Substitutions in a minibinder against a cytokinin-activating enzyme

The target is cytokinin riboside 5'-monophosphate phosphoribohydrolase from Rhodobacterales.

Target sequence: MAVTSVCVYCGSRMGAKPAYEAAARDFGTGLAEAGLRLVYGAGDVGLMGTVARAAQAAGGETFGVIPEHLVKQEVGKRDLTTYVVTETMHERKKVMLYNADAVVLLPGGMGSLDELFEAITWRQLGLHNKPIVVLNTEGYWEPLRALITHVVEEGFADAAHAAHLQWVDTPEAALASLQS

Starting binder sequence: MVDLSRRYSFDELKAAAERLGWSVRRRRNADGSRIVELRRGRIRAIILAKSARKALLRFIAAQEEAEAEEDDD

Computed backbone of the complex, before any changes:
């Protein structure tokens, strides 16, 4: 099936390097220019806000998912094409994944890792077969690569499951991998 | 079962969503803009009216796929 909607996991902060924001902006712009819908956590700050504003500025469709308690705190970005409010964080992750044909991980923190590992685990269990792409901007995710390698070496996961992750270094390579 | 290549009226899309258990309402956002609101249980979806038919069609298609995958157990 052709990819038409991409679920992006990324940080609610900008991180320490300008390259992280540049990658988020370039990826968001590239999604929209390729006609791909952005699916994400509806955040208005950090890399989440950066990717969403870049996609919007380039005319892209945006789909955001946010739990009720964050809506009450007025945290979410409300000018999205579609804005889904869930009761729980678990439902939020499910809705994000179900409404996308591929997953791309940008730089981020613990929430991004939580989302990624759920997507990895569900694919390992055969619950989906979506591409999972890691955008490894300036090597930010090298510690993650090392951790996953270690888990396989110590016998807690198969190399075939780790191979579900496609590692790329640039937004352009990430977009190309979604369209191959 | 909706077809992403076919044109549907709003009423057809509303009926399709309702068959999946979603209530569908036209409402206004806090800033006065017109929206389409869907609700099922604890989940609600808000779609900007200017994009409503395309976005609603994609939303319904995703819900149909989700239910089909859950039924394959």
């Amino acid at each position: 099936m052709a990819v038409t909607s991409v679920c992006v996991y990324c940080g609610s902060r900008m991180g320490a390097k300008p390259a992280y924001e540049a990658a988020a902006r370039d990826f968001g712009t590239g999604l929209a220019e390729a006609g791909l819908r952005l699916v994400y956590g509806a955040g208005d700050v950090g890399l989440m806000g950066t990717v969403a504003r870049a996609a919007q500025a380039a005319g892209g469709e945006t789909f955001g998912v946010i739990p009720e308690h964050l809506v009450k705190q007025e945290v979410g970005k409300r000018d999205l094409t579609t804005y889904v409010v869930t009761e729980t964080m678990h439902e939020r992750k499910k809705v994000m994944l179900y409404n996308a044909d591929a997953v791309v991980l940008l730089p981020g923190g613990m929430g991004s890792l939580d989302e990624l590992f759920e997507a990895i685990t569900w694919r390992q269990l055969g619950l989906h077969n979506k591409p999972i792409v890691v955008l490894n901007t300036e090597g930010y995710w090298e510690p993650l690569r090392a951790l996953i390698t270690h888990v396989v070496e110590e016998g807690f996961a198969d190399a075939a499951h780790a191979a579900h992750l496609q590692w790329v270094d640039t937004p352009e390579a990430a977009l190309a991998s979604l369209q191959s | 079962m909706v077809d992403l290549s076919r044109r549907y009226s709003f009423d057809e899309l509303k009926a399709a969503a309702e068959r999946l258990g979603w209530s569908v309402r036209r409402r206004r956002n806090a800033d006065g803009s017109r929206i389409v609101e869907l609700r099922r249980g604890r989940i609600r979806a808000i779609i900007l009216a200017k994009s409503a038919r395309k976005a609603l069609l994609r939303f319904i298609a995703a819900q149909e796929e989700a239910e089909a995958e859950e039924d394959d157990d």

Every structure and binding outcome here is computed, and nothing has been measured.

The first variant is A62P, in the binder's second helix, where Ala62 only grazes the target's Tyr98 and Asn99. With this substitution, the binder is predicted to end up binding worse than the starting design, which remains the baseline. No reliable bound arrangement emerges. Proline lacks a backbone NH and tends to kink helices, which may be the cause.

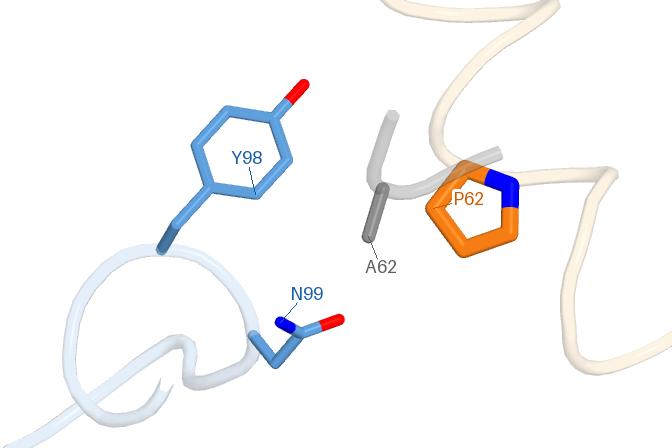
A62P near the target's Tyr98 and Asn99, with the old side chain in gray, the new one in orange and target residues in blue. Only one of the repeated predictions is pictured each time, with dashes for its possible hydrogen bonds; only those that persist from model to model count as bonds in the text.

L48T changes a loop residue just past the binder's third strand. Leu48 rests against the target's Leu80 and Thr81 and makes a backbone hydrogen bond with Thr81. The substitution is likely a setback, and the model cannot place the binder with confidence. Threonine is shorter and branches close to the backbone, so it may fit this spot poorly.

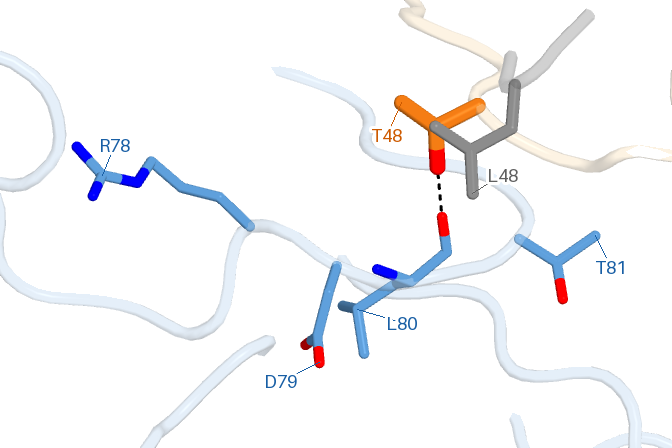
L48T beside target residues Arg78 to Thr81.

L48R replaces the same leucine, with its contacts to the target's Leu80 and Thr81, by a long, charged residue. This variant is predicted to outperform the baseline and takes its place. Arg48 keeps the backbone bond to Thr81 and reaches the backbone of the target's Arg78 with a hydrogen bond, which plausibly makes up for leucine's packing. Elsewhere, binder Ala45 and Ala62 settle against the target's Val84 and Asn99, respectively, while binder Ile46 and Arg58 lose some packing.

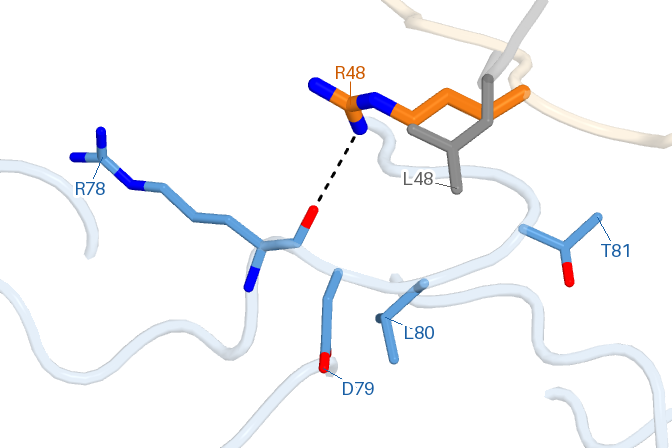
L48R beside target residues Arg78 to Thr81.

R58Y is in the binder's second helix. Arg58 forms a salt bridge with the target's Glu61, hydrogen-bonds to Ser5 and lies against Arg37 despite their like charges. The variant's affinity is estimated to be far below the baseline's, and its placement is uncertain. Tyrosine cannot make the salt bridge, and its rigid ring may be hard to accommodate.

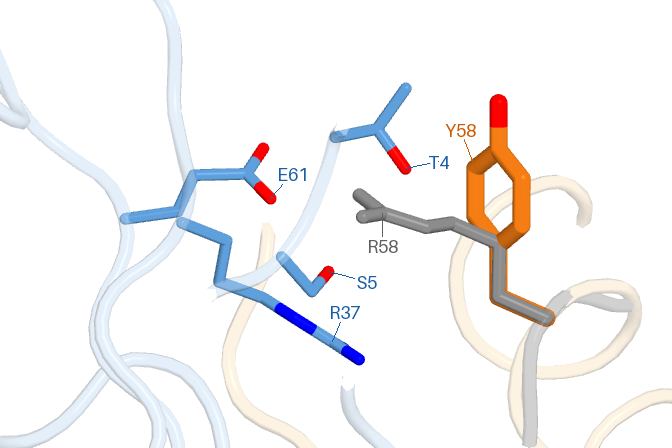
R58Y laid onto the earlier design's pose, with the target's Thr4, Ser5, Arg37 and Glu61.

I43T is on the binder's third strand, where Ile43 sits against the target's Thr86 and Glu91. Incorporating it is expected to boost affinity greatly, and it joins L48R in the baseline. Thr43 keeps both contacts and adds a hydrogen bond to Glu91. Threonine shares isoleucine's strand-friendly branching, but probably suits this site better because it offers the carboxylate a hydroxyl.

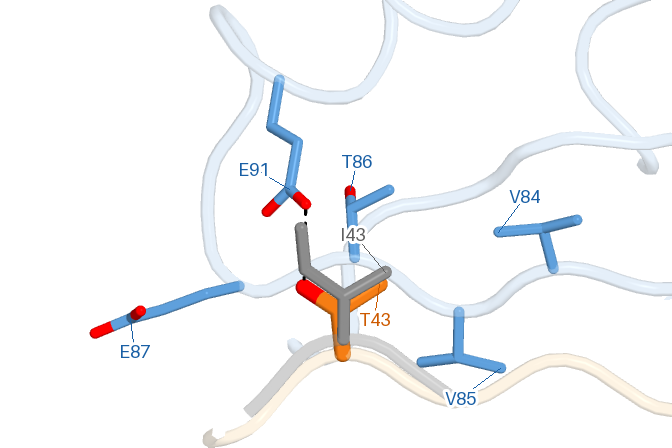
I43T with target residues Val84 to Glu87 and Glu91.

A62K puts a long, positive side chain where binder Ala62 now touches the target's Asn99. The binder ends up binding much worse in the prediction. Lys62 keeps that contact and forms a salt bridge with the target's Asp101, but binder Thr43 loses Glu91 and binder Glu69 leaves the target's Tyr98. Making room for lysine may shift the binder off more valuable contacts.

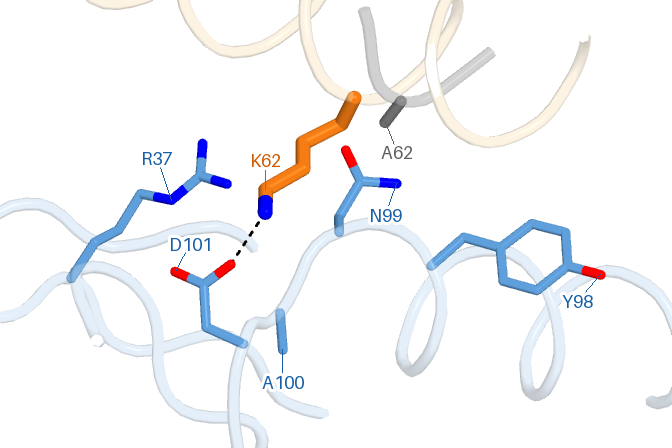
A62K with the target's Arg37 and Tyr98 to Asp101.

A49V enlarges a binder loop residue, Ala49, that just brushes the target's Thr81. It is likely a major setback. Val49 does pack against Thr81, so the contacts do not explain the result.

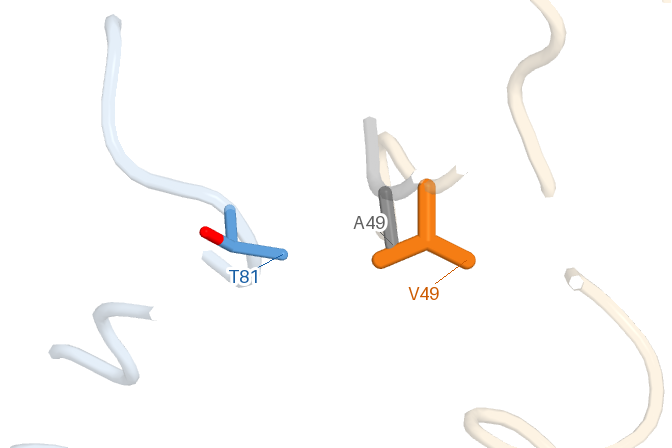
A49V next to the target's Thr81.

R58M removes the charge of binder Arg58, which pairs with the target's Glu61 and lies against Arg37. Set against the baseline, it is predicted to underperform. Met58 makes only glancing contact with the target's Ser5, Arg37 and Asn99. Taken with R58Y, this suggests that arginine's salt bridge and packing outweigh any repulsion from Arg37.

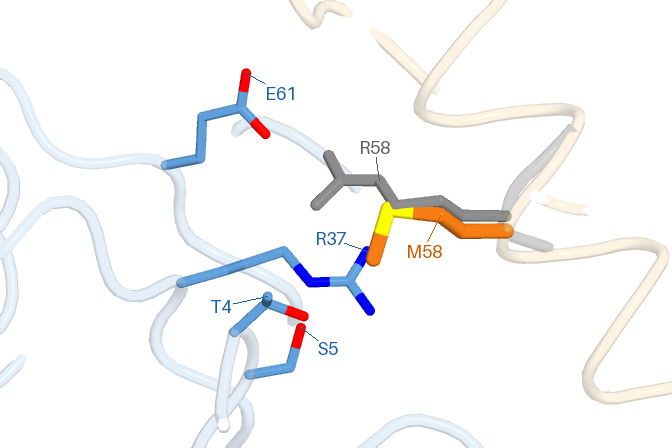
R58M with the target's Thr4, Ser5, Arg37 and Glu61.

A45V is on the binder's third strand, where Ala45 nestles against the target's Val84. Estimated affinity is much lower than the baseline's, and no convincing complex is found. The binder residues on either side make backbone hydrogen bonds with the target's strand, so extra bulk here could pry the strands apart.

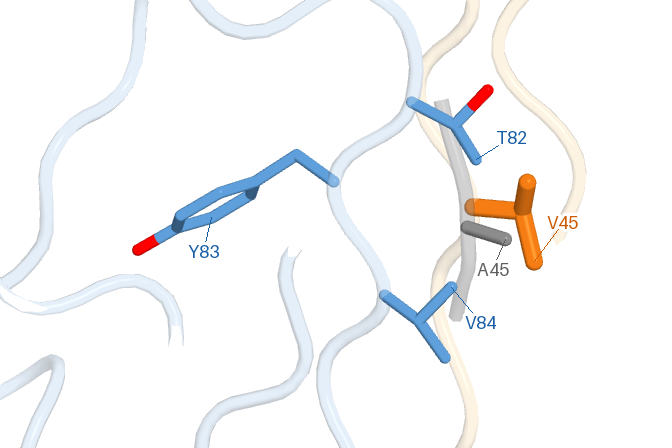
A45V facing the target's Thr82, Tyr83 and Val84.

R48P replaces binder Arg48, whose backbone hydrogen-bonds to the target's Thr81. Introducing it is expected to reduce affinity sharply. Pro48 touches Thr81 but loses the bond, probably because it has no NH to donate. Salt bridges appear elsewhere, yet binder Thr43, Ala45 and Glu69 all lose packing, as though the whole interface has shifted.

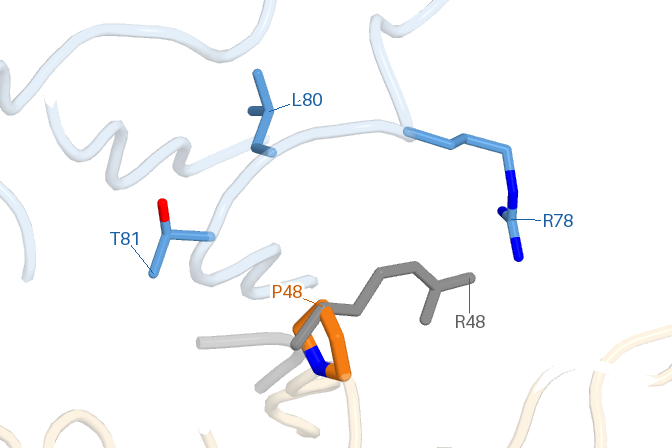
R48P with the target's Arg78, Leu80 and Thr81.

E65M is in the binder's second helix, where Glu65 leans on the target's Tyr98. Here the binder is predicted to bind about as well as before, and the baseline keeps its glutamate. Met65 leans on the same tyrosine, and binder Arg58 picks up a hydrogen bond to the target's Ser5. The Tyr98 contact seems to need a side chain of about this length, charged or not.

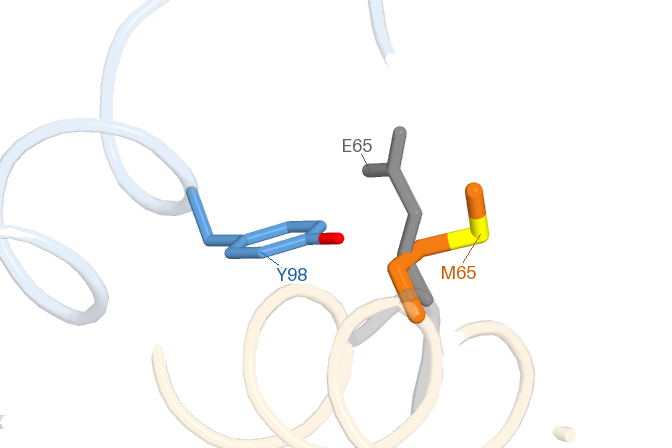
E65M against the target's Tyr98.

T43N swaps one polar residue for another. Binder Thr43 contacts the target's Thr86 and Glu91 and hydrogen-bonds to the latter. The substitution is likely a large step backward, and the model gives no dependable pose. Asparagine can donate hydrogen bonds but lacks the branching next to the backbone that threonine and isoleucine share, so shape appears to matter along with polarity.

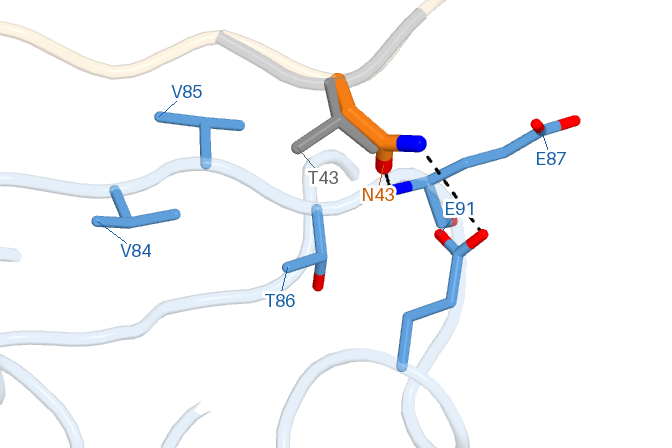
T43N with target residues Val84 to Glu87 and Glu91.

A62D places a negative charge where binder Ala62 meets the target's Asn99. The variant is predicted to fall far short of the baseline. Asp62 forms a salt bridge with the target's Arg37, but binder Thr43 loses its hold on both Thr86 and Glu91. As with lysine, a new charge pair seems to come at the expense of the fit along the strand.

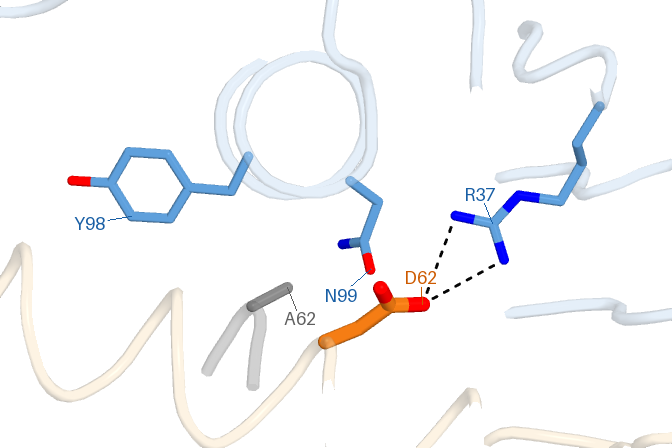
A62D with the target's Arg37, Tyr98 and Asn99.

R42S shortens Arg42, a binder loop residue lying against the target's Glu87. Its affinity is estimated to be far lower than the baseline's. Ser42 still touches Glu87, but neighboring Thr43 loses its packing and hydrogen bond with the target's Glu91. A long, positive side chain near Glu87 may help hold this end of the strand in place.

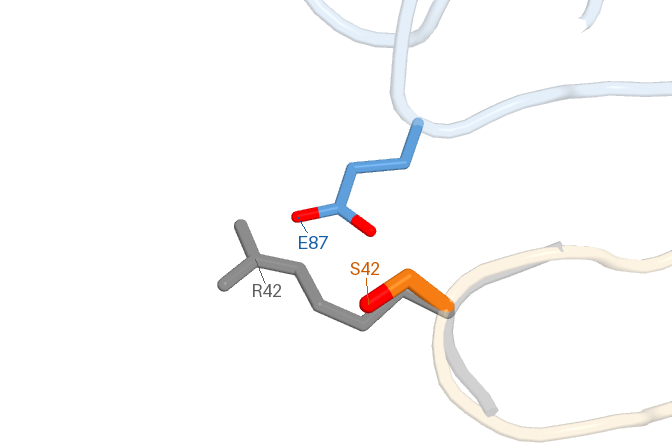
R42S beside the target's Glu87.

A62S adds only a hydroxyl to binder Ala62, next to the target's Asn99. Making this change is expected to weaken binding considerably. Ser62 keeps the packing and even hydrogen-bonds to Asn99, so the contacts give no clear explanation. One possibility is that serine supports the helix less well than alanine.

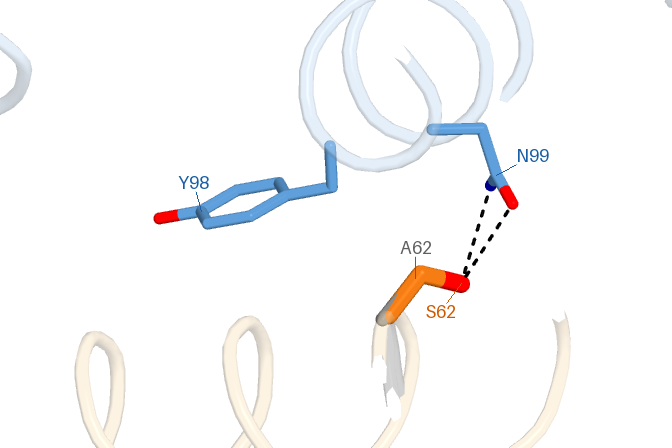
A62S near the target's Tyr98 and Asn99.

A62N brings an amide to the same contact between binder Ala62 and the target's Asn99. The modelled binder ends up binding much worse. Asn62 still touches Asn99, and binder Arg58 gains a hydrogen bond to the target's Thr4, so again the contacts reveal little. All the replacements so far fit the idea that this position prefers a small, nonpolar, helix-forming residue.

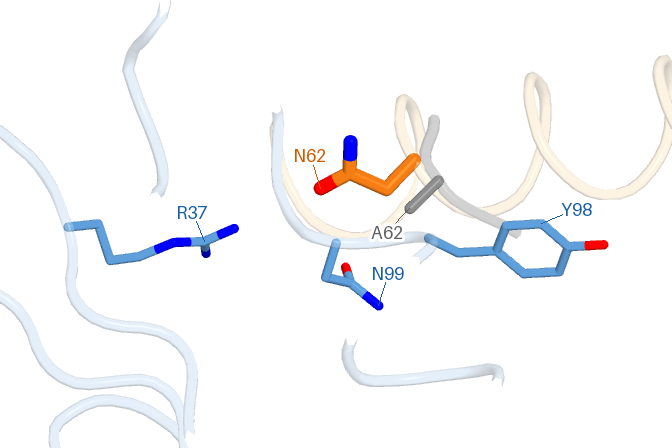
A62N with the target's Arg37, Tyr98 and Asn99.

A66I lies one turn further along that helix, where binder Ala66 touches the target's Tyr98. It is likely an improvement and becomes the baseline. Ile66 reaches the target's Lys94 and Val95 as well as Tyr98. It probably fills a hydrophobic patch, made of the valine, the tyrosine ring and the lysine's carbon chain, that alanine leaves mostly uncovered.

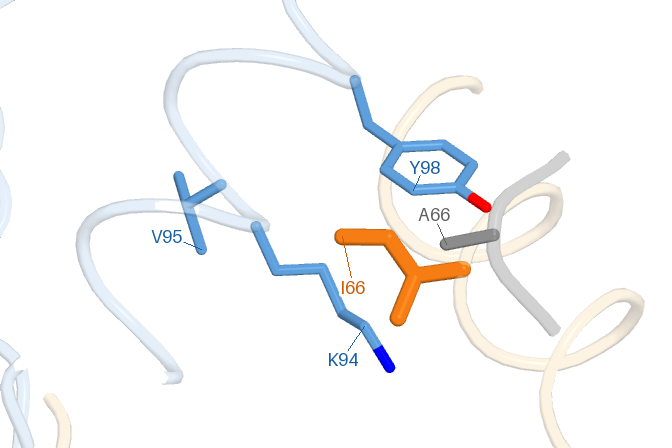
A66I against the target's Lys94, Val95 and Tyr98.

The best design combines I43T, L48R and A66I. It has a confidently modelled interface and is predicted to bind far better than the starting design.

Final binder sequence: MVDLSRRYSFDELKAAAERLGWSVRRRRNADGSRIVELRRGRTRAIIRAKSARKALLRFIAAQEEIEAEEDDD

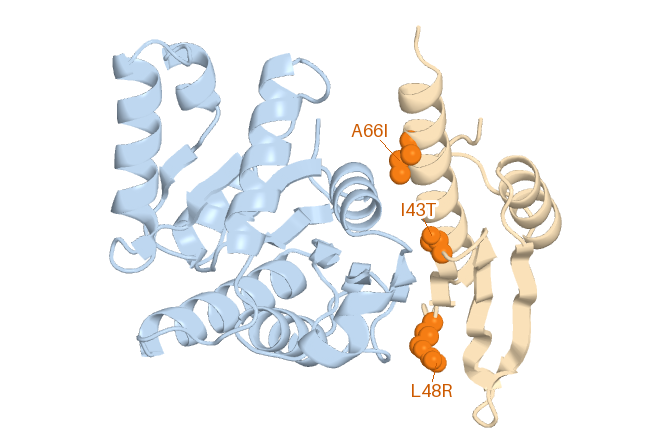
The whole final complex, with the target in pale blue, the binder in pale orange and the side chains that differ from the start as orange spheres.

The predictions favor a binder that pairs with the target's strand, using the backbones of binder residues 44, 46 and 48 to hydrogen-bond with the target's Val85, Tyr83 and Thr81. Along this stretch they favor arginine at 42 near the target's Glu87, threonine at 43 for its shape and its bond to Glu91, and a small alanine at 45 against Val84. Position 48 does best with arginine, which can reach the backbone of the target's Arg78, and 49 does better with alanine than valine.

On the binder's helix, they favor arginine at 58 to pair with the target's Glu61, alanine at 62 beside Asn99, and a larger hydrophobic residue, isoleucine, at 66 against Lys94, Val95 and Tyr98. Position 65 accepts glutamate or methionine.

They argue against proline at 48 or 62, threonine at 48, asparagine at 43, added bulk at 45 or 49, giving up the arginines at 42 or 58, and polar or charged residues at 62. A new salt bridge or hydrogen bond is not enough on its own to raise predicted affinity, especially when the binder's Thr43 loses its grip on the target's Glu91.